Interviewer: The target is adenosylmethionine decarboxylase from the DPANN group.

Target sequence: MKMGMGTHLLVNLYGCPVELLKKSKLVLKLLNETVKEAKLHKVGESEHQFKPYGATAFVLLAESHISIHTWPEKNGMAALDIFTCGKEGDAYEAFKVLTKKFKPTKIEIKRVKR

Starting minibinder: MTLEERYEEIKNAEASEILELISKLAGAYLEALANASPDDKELIKEINKIYDEAFDVGFRKLDEAQNQ

The two are predicted to dock like this:
């Protein structure tokens, strides 16, 4: 029997194509595609456009969330926070899809069981 | 190391090794895509298939170790 509250992945991406990270609407679009392809249940979203470029985006899920902060000016760097409560489409599936969407050249990942 | 070789590493790995190997698998996947012609739809499909399968094997090992 599983005793934890869910799976939490802390993800650092490096070397993403800069154009993918500049505009908050595109970043949010890529997150929404990630959520859809990972078969997660979206219930809300928010985004913030930094000037001149860079974004924060957040997708609220029925039982958790995905967030991203981007720094296109820092060689295509992004930080993601993926939390899911152990259902199909859990945090690992979202991570698998996001690497296809954001195309980083280097990834750091840490798992925290809650 | 090739994408296929990363998949073999994951098949043979202990649960404690999986997150590091998944990170390396993701790197090999992106390198394979970068080397593939964007018009070679069959190669790209195969690259995605290997990545998806290897990833799923790795994370199943993590889940099994946690849920025992």
């Amino acid at each position: 029997m599983k005793m934890g509250m869910g799976t939490h992945l802390l993800v650092n991406l490096y070397g993403c194509p800069v154009e993918l990270l500049k505009k908050s609407k595109l970043v949010l679009k890529l997150l929404n595609e990630t959520v859809k392809e990972a078969k997660l249940h979206k219930v809300g979203e928010s985004e913030h456009q930094f000037k001149p470029y860079g974004a924060t985006a957040f997708v609220l899920l029925a039982e958790s969330h995905i967030s991203i902060h981007t720094w296109p000016e820092k060689n295509g760097m992004a930080a993601l926070d993926i939390f899911t409560c152990g259902k199909e489409g859990d945090a690992y599936e979202a991570f698998k899809v996001l690497t296809k969407k954001f195309k980083p050249t280097k990834i750091e990942i840490k798992r925290v069981k809650r | 190391m090739t994408l296929e070789e990363r998949y073999e590493e994951i098949k043979n790995a202990e649960a404690s090794e999986i997150l590091e190997l998944i990170s390396k698998l993701a790197g090999a996947y992106l390198e394979a895509l970068a080397n593939a012609s964007p018009d070679d739809k069959e190669l790209i499909k195969e690259i995605n298939k290997i990545y998806d399968e290897a990833f799923d094997v790795g994370f199943r090992k993590l889940d099994e170790a946690q849920n025992q």

Designer: All structures here are computed, and every effect on binding is a prediction, not a measurement.

Interviewer: The first candidate puts tryptophan in place of Tyr29 and leucine in place of Asp52. Tyr29 rests against target Lys100, while Asp52 salt-bridges that lysine and touches target Lys96. What happens?

Designer: Predicted binding is far weaker, with no reliable docking arrangement. Leucine cannot keep the salt bridge, which may contribute, but the two changes aren't separated.

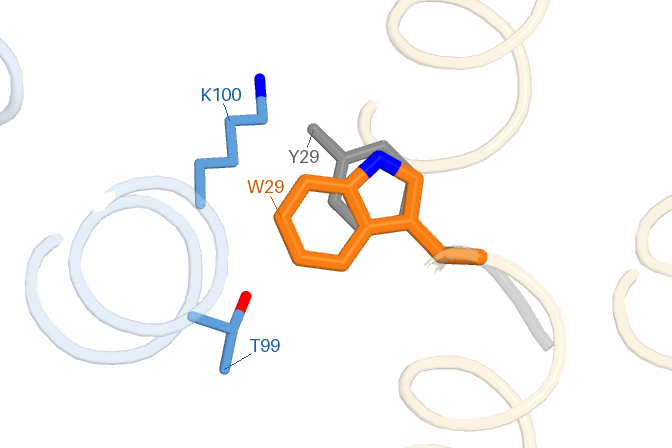
Tryptophan in place of Tyr29, overlaid on the earlier pose near target Thr99 and Lys100, with the old side chain gray, the new one orange and target residues blue. Each close-up shows one of several predicted models, with close polar atoms joined by dashes; the description keeps to bonds found in a majority of the models.

Interviewer: What about glutamine in place of Asp56 and aspartate in place of Phe59, both in helix 3? Asp56 pairs with target Lys96 near Glu93, and Phe59 contacts target Tyr92 and Phe95.

Designer: Predicted affinity falls, and the binder's placement becomes uncertain. Giving up both a charge pair and aromatic packing is a plausible cause.

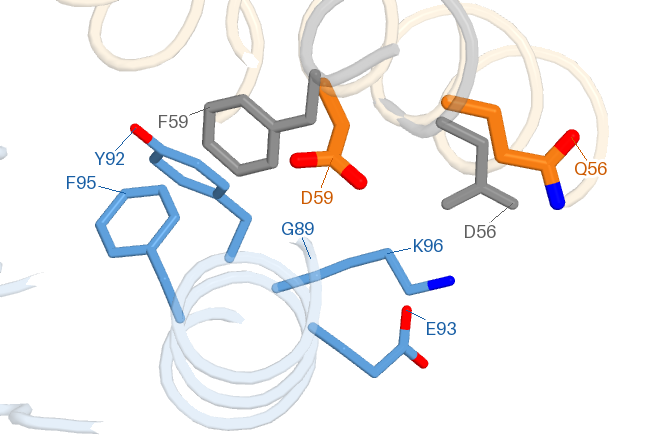
Glutamine in place of Asp56 and aspartate in place of Phe59, with target Tyr92, Glu93, Phe95 and Lys96.

Interviewer: And tryptophan in place of Asn48, which only grazes target Lys100?

Designer: That is predicted to destabilize the complex. No dependable pose emerges, so poor accommodation of the large ring is only a guess. The start remains the running best.

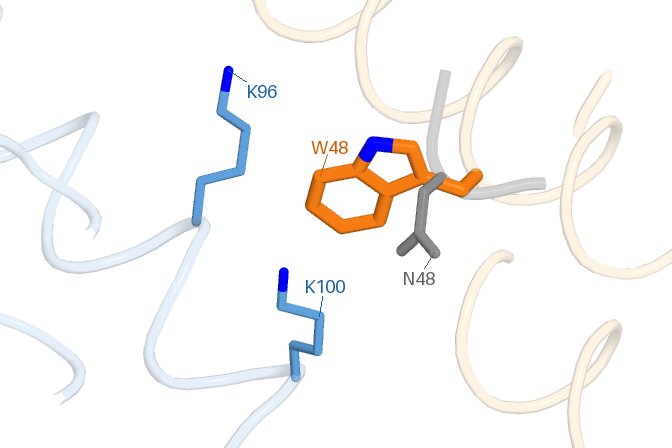
Tryptophan in place of Asn48, near target Lys96 and Lys100.

Interviewer: In helix 2, Ala26 just brushes target Ile107. How does proline in place of Ala26 fare?

Designer: Predicted binding is far stronger, making this the running best. Pro26 nestles against target Ile107, and binder Asp63 gains contacts with target Tyr92 and Lys113, though binder Ser23 loses a hydrogen bond. Proline often disrupts helices, but here its ring may fill space that alanine leaves open.

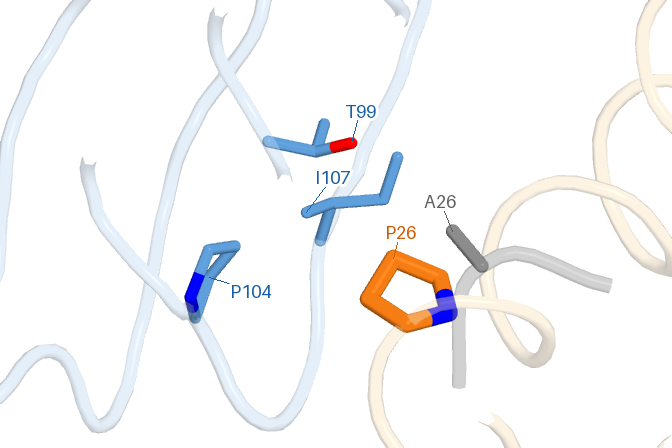
Proline in place of Ala26, beside target Thr99, Pro104 and Ile107.

Interviewer: Next come alanine in place of Pro26, beside target Ile107, and arginine in place of Leu30, which touches target Lys103 and Thr105.

Designer: Predicted affinity falls sharply. Arg30 hydrogen-bonds to the target backbone at Gly15 and Lys103, and Ala26 still meets Ile107, but binder Asp63 loses its recent gains. Given the previous candidate, removing proline probably accounts for much of this.

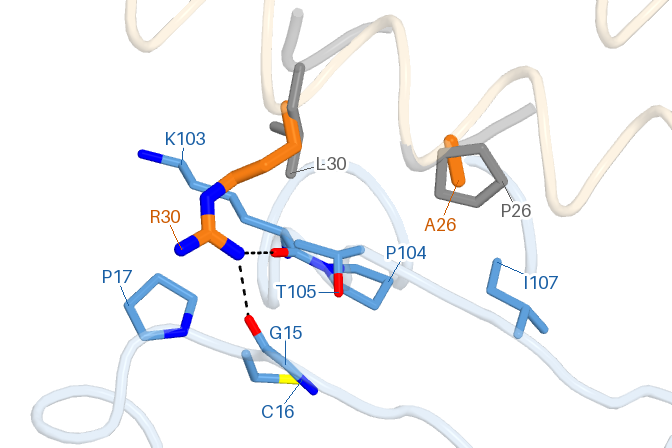
Alanine in place of Pro26 and arginine in place of Leu30, with target Gly15, Lys103, Thr105 and Ile107.

Interviewer: Suppose we put histidine in place of Leu19 and aspartate in place of Tyr51. Leu19 contacts target Ile109, while Tyr51 hydrogen-bonds to target Thr99 and lies against Lys100.

Designer: The predicted effect is strongly negative, without a trustworthy pose. Aspartate is probably too short to do tyrosine's job, though histidine may also contribute.

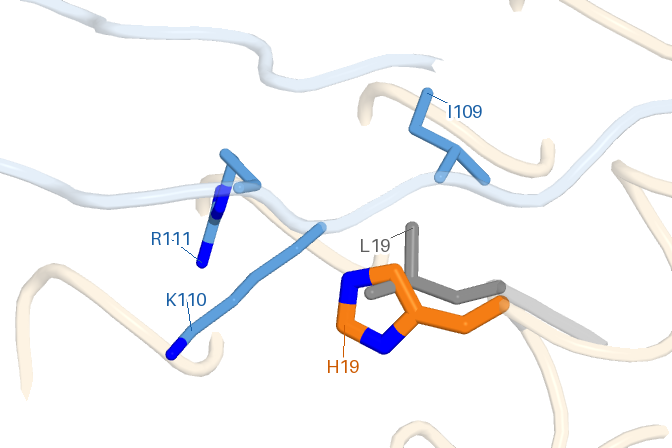
Histidine in place of Leu19, overlaid on the earlier pose near target Ile109, Lys110 and Arg111.

Interviewer: How about isoleucine in place of Ser23, which sits against target Ile107?

Designer: Predicted binding is much weaker. Ile23 reaches target Ile107 and Ile109, but binder Leu19, Leu30 and Phe59 each lose a contact. Branching next to the backbone may crowd this spot and disturb the packing around it.

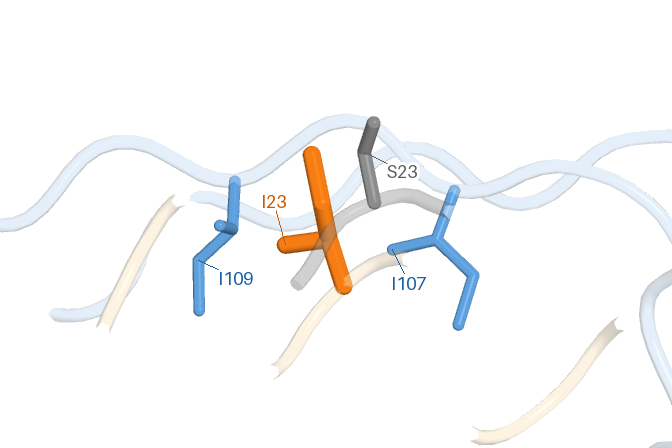
Isoleucine in place of Ser23, beside target Ile107 and Ile109.

Interviewer: Now take glutamine in place of Phe55 and phenylalanine in place of Leu62. Phe55 lies against target Phe95 and Lys96, and Leu62 against target Arg111.

Designer: The pair is predicted to destabilize the complex greatly. Phe62 still meets Arg111, but Gln55 keeps only Lys96. I suspect the lost contact between aromatic rings, although neither change is tested alone.

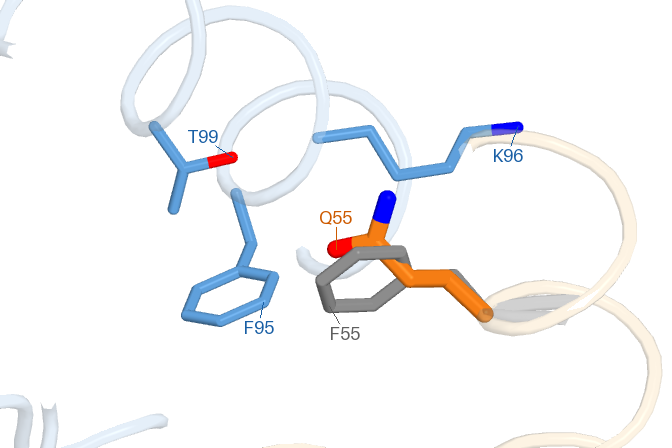
Glutamine in place of Phe55, with target Phe95, Lys96 and Thr99.

Interviewer: Binder Ile22 lightly touches target Phe95, Ile107 and Ile109. What does serine in place of Ile22 do?

Designer: Predicted affinity falls steeply. Ser22 hydrogen-bonds to target Tyr92, while binder Asp63 loses its hold on that tyrosine. A small polar group probably covers this hydrophobic patch poorly.

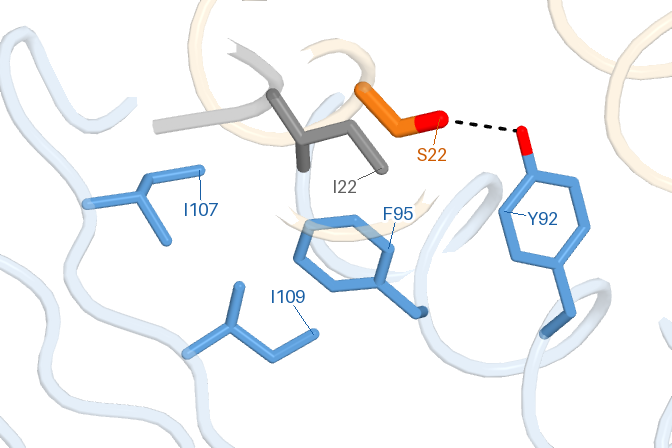
Serine in place of Ile22, among target Tyr92, Phe95, Ile107 and Ile109.

Interviewer: And arginine in place of Leu19 with threonine in place of Ser23? The old residues contact target Ile109 and Ile107, respectively.

Designer: Predicted binding is far weaker, and the binder shifts. Arg19 pairs with target Glu88 but approaches the target's positive Arg111, and Thr23 moves onto Ile109. Binder Tyr51 loses its hydrogen bond and Asp56 its salt bridge, which may outweigh the new pairing.

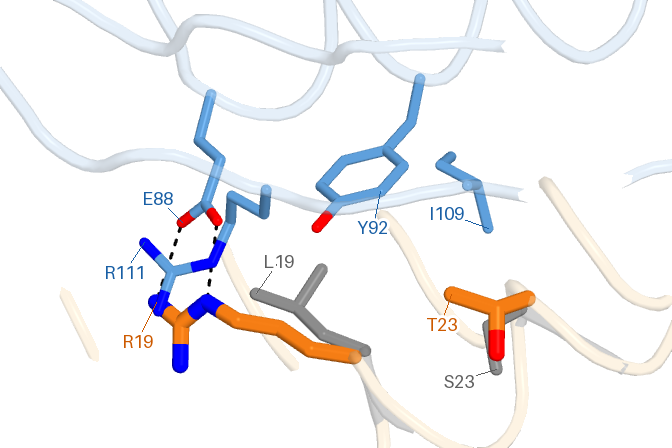
Arginine in place of Leu19 and threonine in place of Ser23, near target Glu88, Ile109 and Arg111, with the old binder overlaid on the new pose.

Interviewer: Consider aspartate in place of Tyr29 and glutamate in place of Leu62. These positions rest on target Lys100 and Arg111, respectively.

Designer: The predicted effect is very negative, and no pose is convincing. The charges look complementary, but lysine and arginine also have hydrocarbon stems, which the original residues may cover better. The design with only the proline change remains the running best.

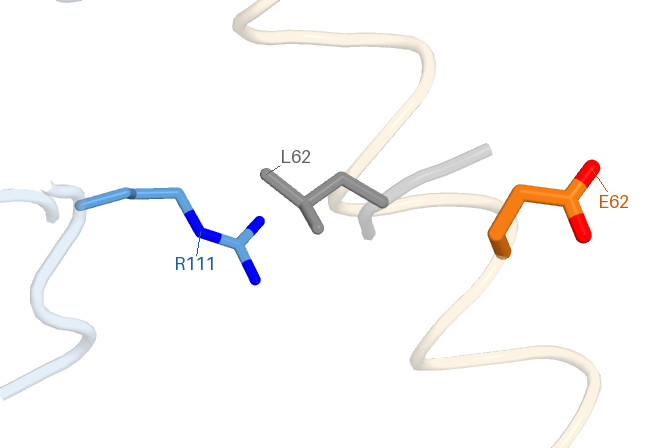
Glutamate in place of Leu62, overlaid on the earlier pose beside target Arg111.

Interviewer: What about alanine in place of Leu19 and aspartate in place of Gln66? Leu19 contacts target Ile109, and Gln66, near the end of helix 3, skims target Arg111.

Designer: Predicted affinity rises, and both changes enter the running best. Asp66 salt-bridges Arg111. Ala19 has no lasting contact, but binder Ile22 now meets Ile109, and binder Ser23 makes a backbone hydrogen bond with target Ile107. Either the charge pair or the resettled helix 2 could be responsible.

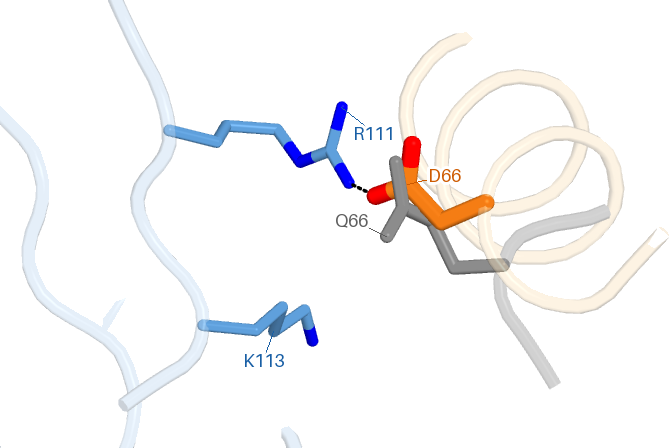
Aspartate in place of Gln66, near target Arg111 and Lys113.

Interviewer: Next is arginine in place of Ser23, whose backbone bonds to target Ile107, plus alanine in place of Leu62, which leans on target Arg111.

Designer: Predicted binding is much weaker. Arg23 sits near the target's positive Lys106, and Ala62 hardly reaches Arg111. Repulsion and lost packing may both matter.

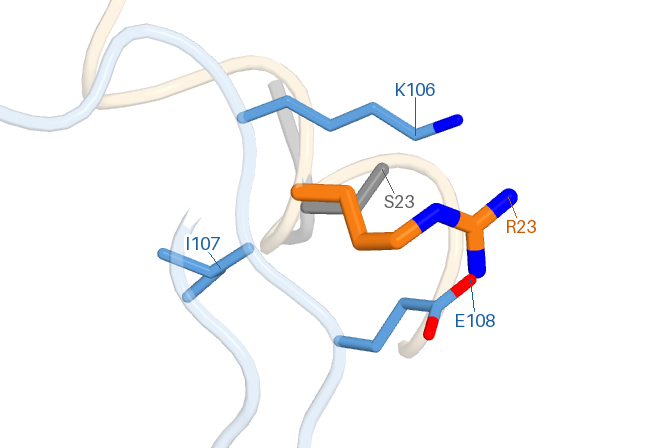
Arginine in place of Ser23, near target Lys106, Ile107 and Glu108.

Interviewer: How do asparagine in place of Phe59 and alanine in place of Asp66 fare? Phe59 touches target Tyr92, Phe95, Ile109 and Arg111, and Asp66 pairs with that arginine.

Designer: They are predicted to destabilize the complex severely. The binder shifts, Asn59 hydrogen-bonds to target Gly89 and Glu93, and Ala66 has no consistent partner. Those polar bonds seem poor compensation for a hydrophobic anchor and a salt bridge.

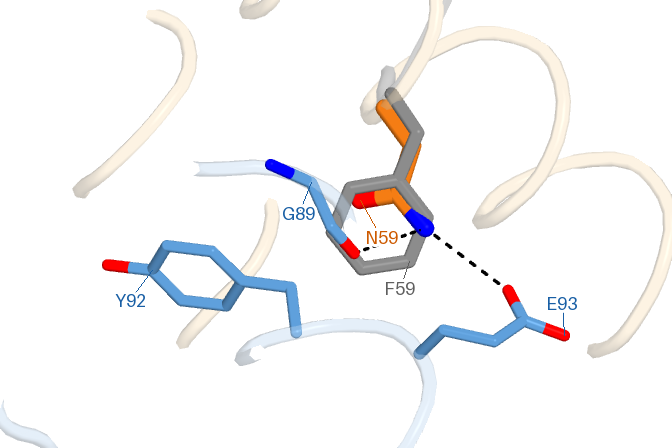
Asparagine in place of Phe59, near target Gly89, Tyr92 and Glu93, with the old binder overlaid on the new pose.

Interviewer: And tyrosine in place of Asp63 with lysine in place of Asp66? Both aspartates pair with target Arg111, and Asp63 also engages target Lys113 and Tyr92, close to Glu88.

Designer: Predicted affinity falls a long way. Tyr63 hydrogen-bonds to Glu88 and lies against Arg111, which Lys66 scarcely meets. This positive patch appears to prefer acidic partners.

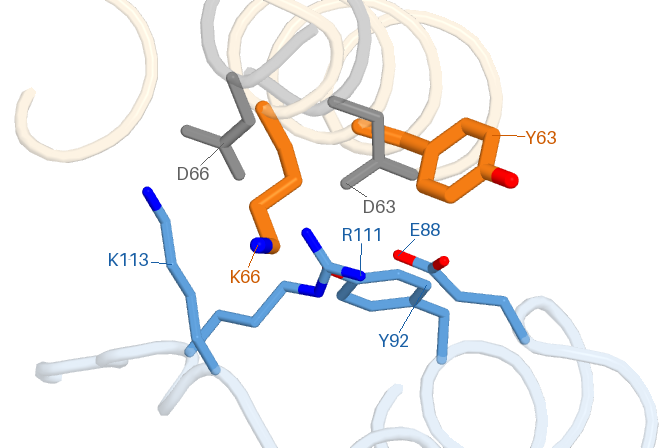
Tyrosine in place of Asp63 and lysine in place of Asp66, with target Glu88, Tyr92, Arg111 and Lys113.

Interviewer: Take phenylalanine in place of Ile22, which contacts target Ile109, and glutamine in place of Ser23, with its backbone bond to target Ile107.

Designer: Together they are predicted to stabilize the complex, giving a new running best. Both contacts persist, and Gln23 adds packing against target Lys106. Glutamine's flexible reach or phenylalanine's broader surface could explain the gain.

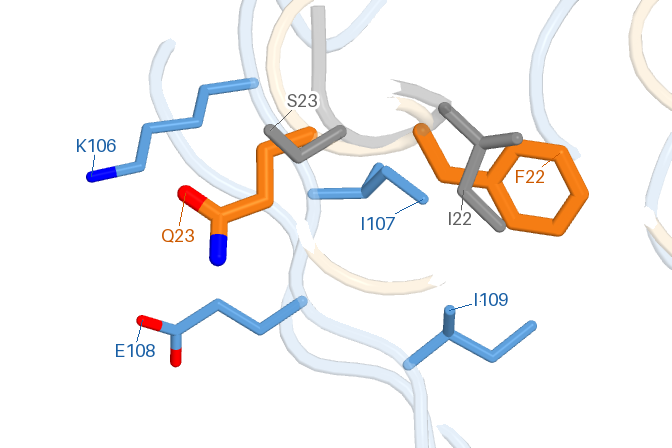
Phenylalanine in place of Ile22 and glutamine in place of Ser23, along target Lys106 through Ile109.

Interviewer: What of tyrosine in place of Phe59, whose ring meets target Tyr92, Phe95 and Ile109?

Designer: The predicted effect is strongly negative. Tyr59 touches target Tyr92 and Arg111 but leaves Phe95 and Ile109, and binder Asp63 loses Tyr92. The added hydroxyl probably fits badly in this nonpolar site, displacing the ring.

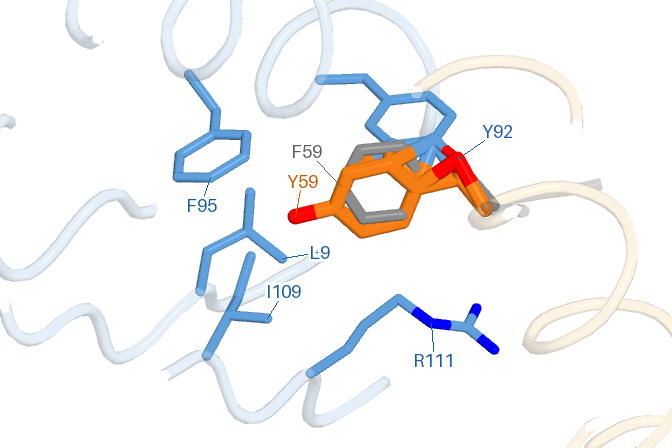
Tyrosine in place of Phe59, among target Tyr92, Phe95, Ile109 and Arg111.

Interviewer: And valine in place of Gln23 with glutamine in place of Asp66? Gln23 engages target Lys106 and Ile107, while Asp66 pairs with target Arg111.

Designer: Predicted binding is far weaker, in a different pose. Val23 meets target Ile109, and Gln66 merely grazes target Lys87. The lost salt bridge may matter, as may valine's branching, which resembles that of isoleucine and threonine.

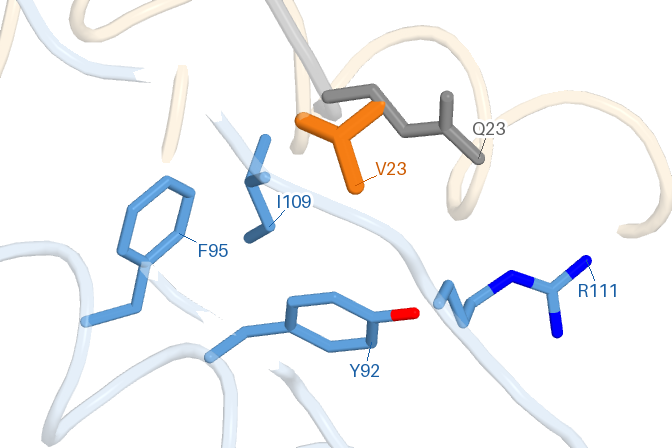
Valine in place of Gln23, near target Tyr92, Phe95, Ile109 and Arg111, with the old binder overlaid on the new pose.

Interviewer: Which design ranks best overall?

Designer: The one carrying Ala19, Phe22, Gln23, Pro26 and Asp66. Its predicted binding is far stronger than the start's, and its interface is modelled with confidence.

Its sequence: MTLEERYEEIKNAEASEIAELFQKLPGAYLEALANASPDDKELIKEINKIYDEAFDVGFRKLDEADNQ

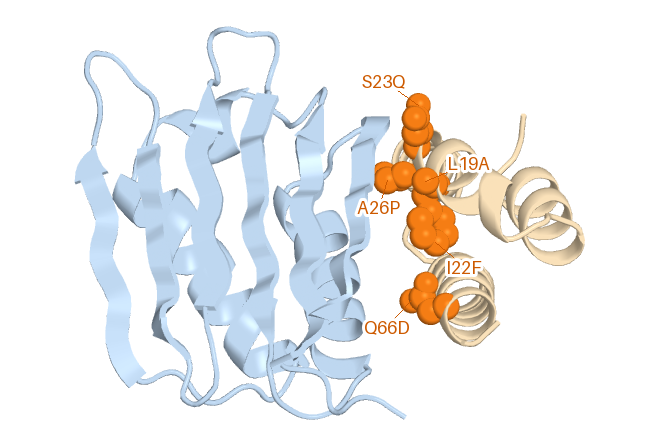
The whole final complex, with the target pale blue, the binder pale orange and side chains that differ from the start as orange spheres.

Interviewer: So what does this target want from a binder?

Designer: The predictions favor nonpolar cover for target Tyr92, Phe95, Ile107 and Ile109, supplied by binder Phe22, Pro26, Phe55 and Phe59. Single changes most directly support proline at 26, phenylalanine at 59 and a hydrophobic residue at 22. Binder position 23 accepts serine or glutamine, with its backbone bonded to the target's strand.

Around that core, they favor binder aspartates at 52 and 56 for target Lys100 and Lys96, and at 63 and 66 for the target's Arg111 and Lys113 patch. Binder Tyr29, Tyr51 and Leu62 also look worth keeping, though the evidence for all these outer positions comes from paired changes.

In the binder, the predictions argue against polar groups at 22, 55 or 59, early branching or positive charge at 23, tryptophan at 48, and trading a packing residue for an acid merely because a positive charge is nearby.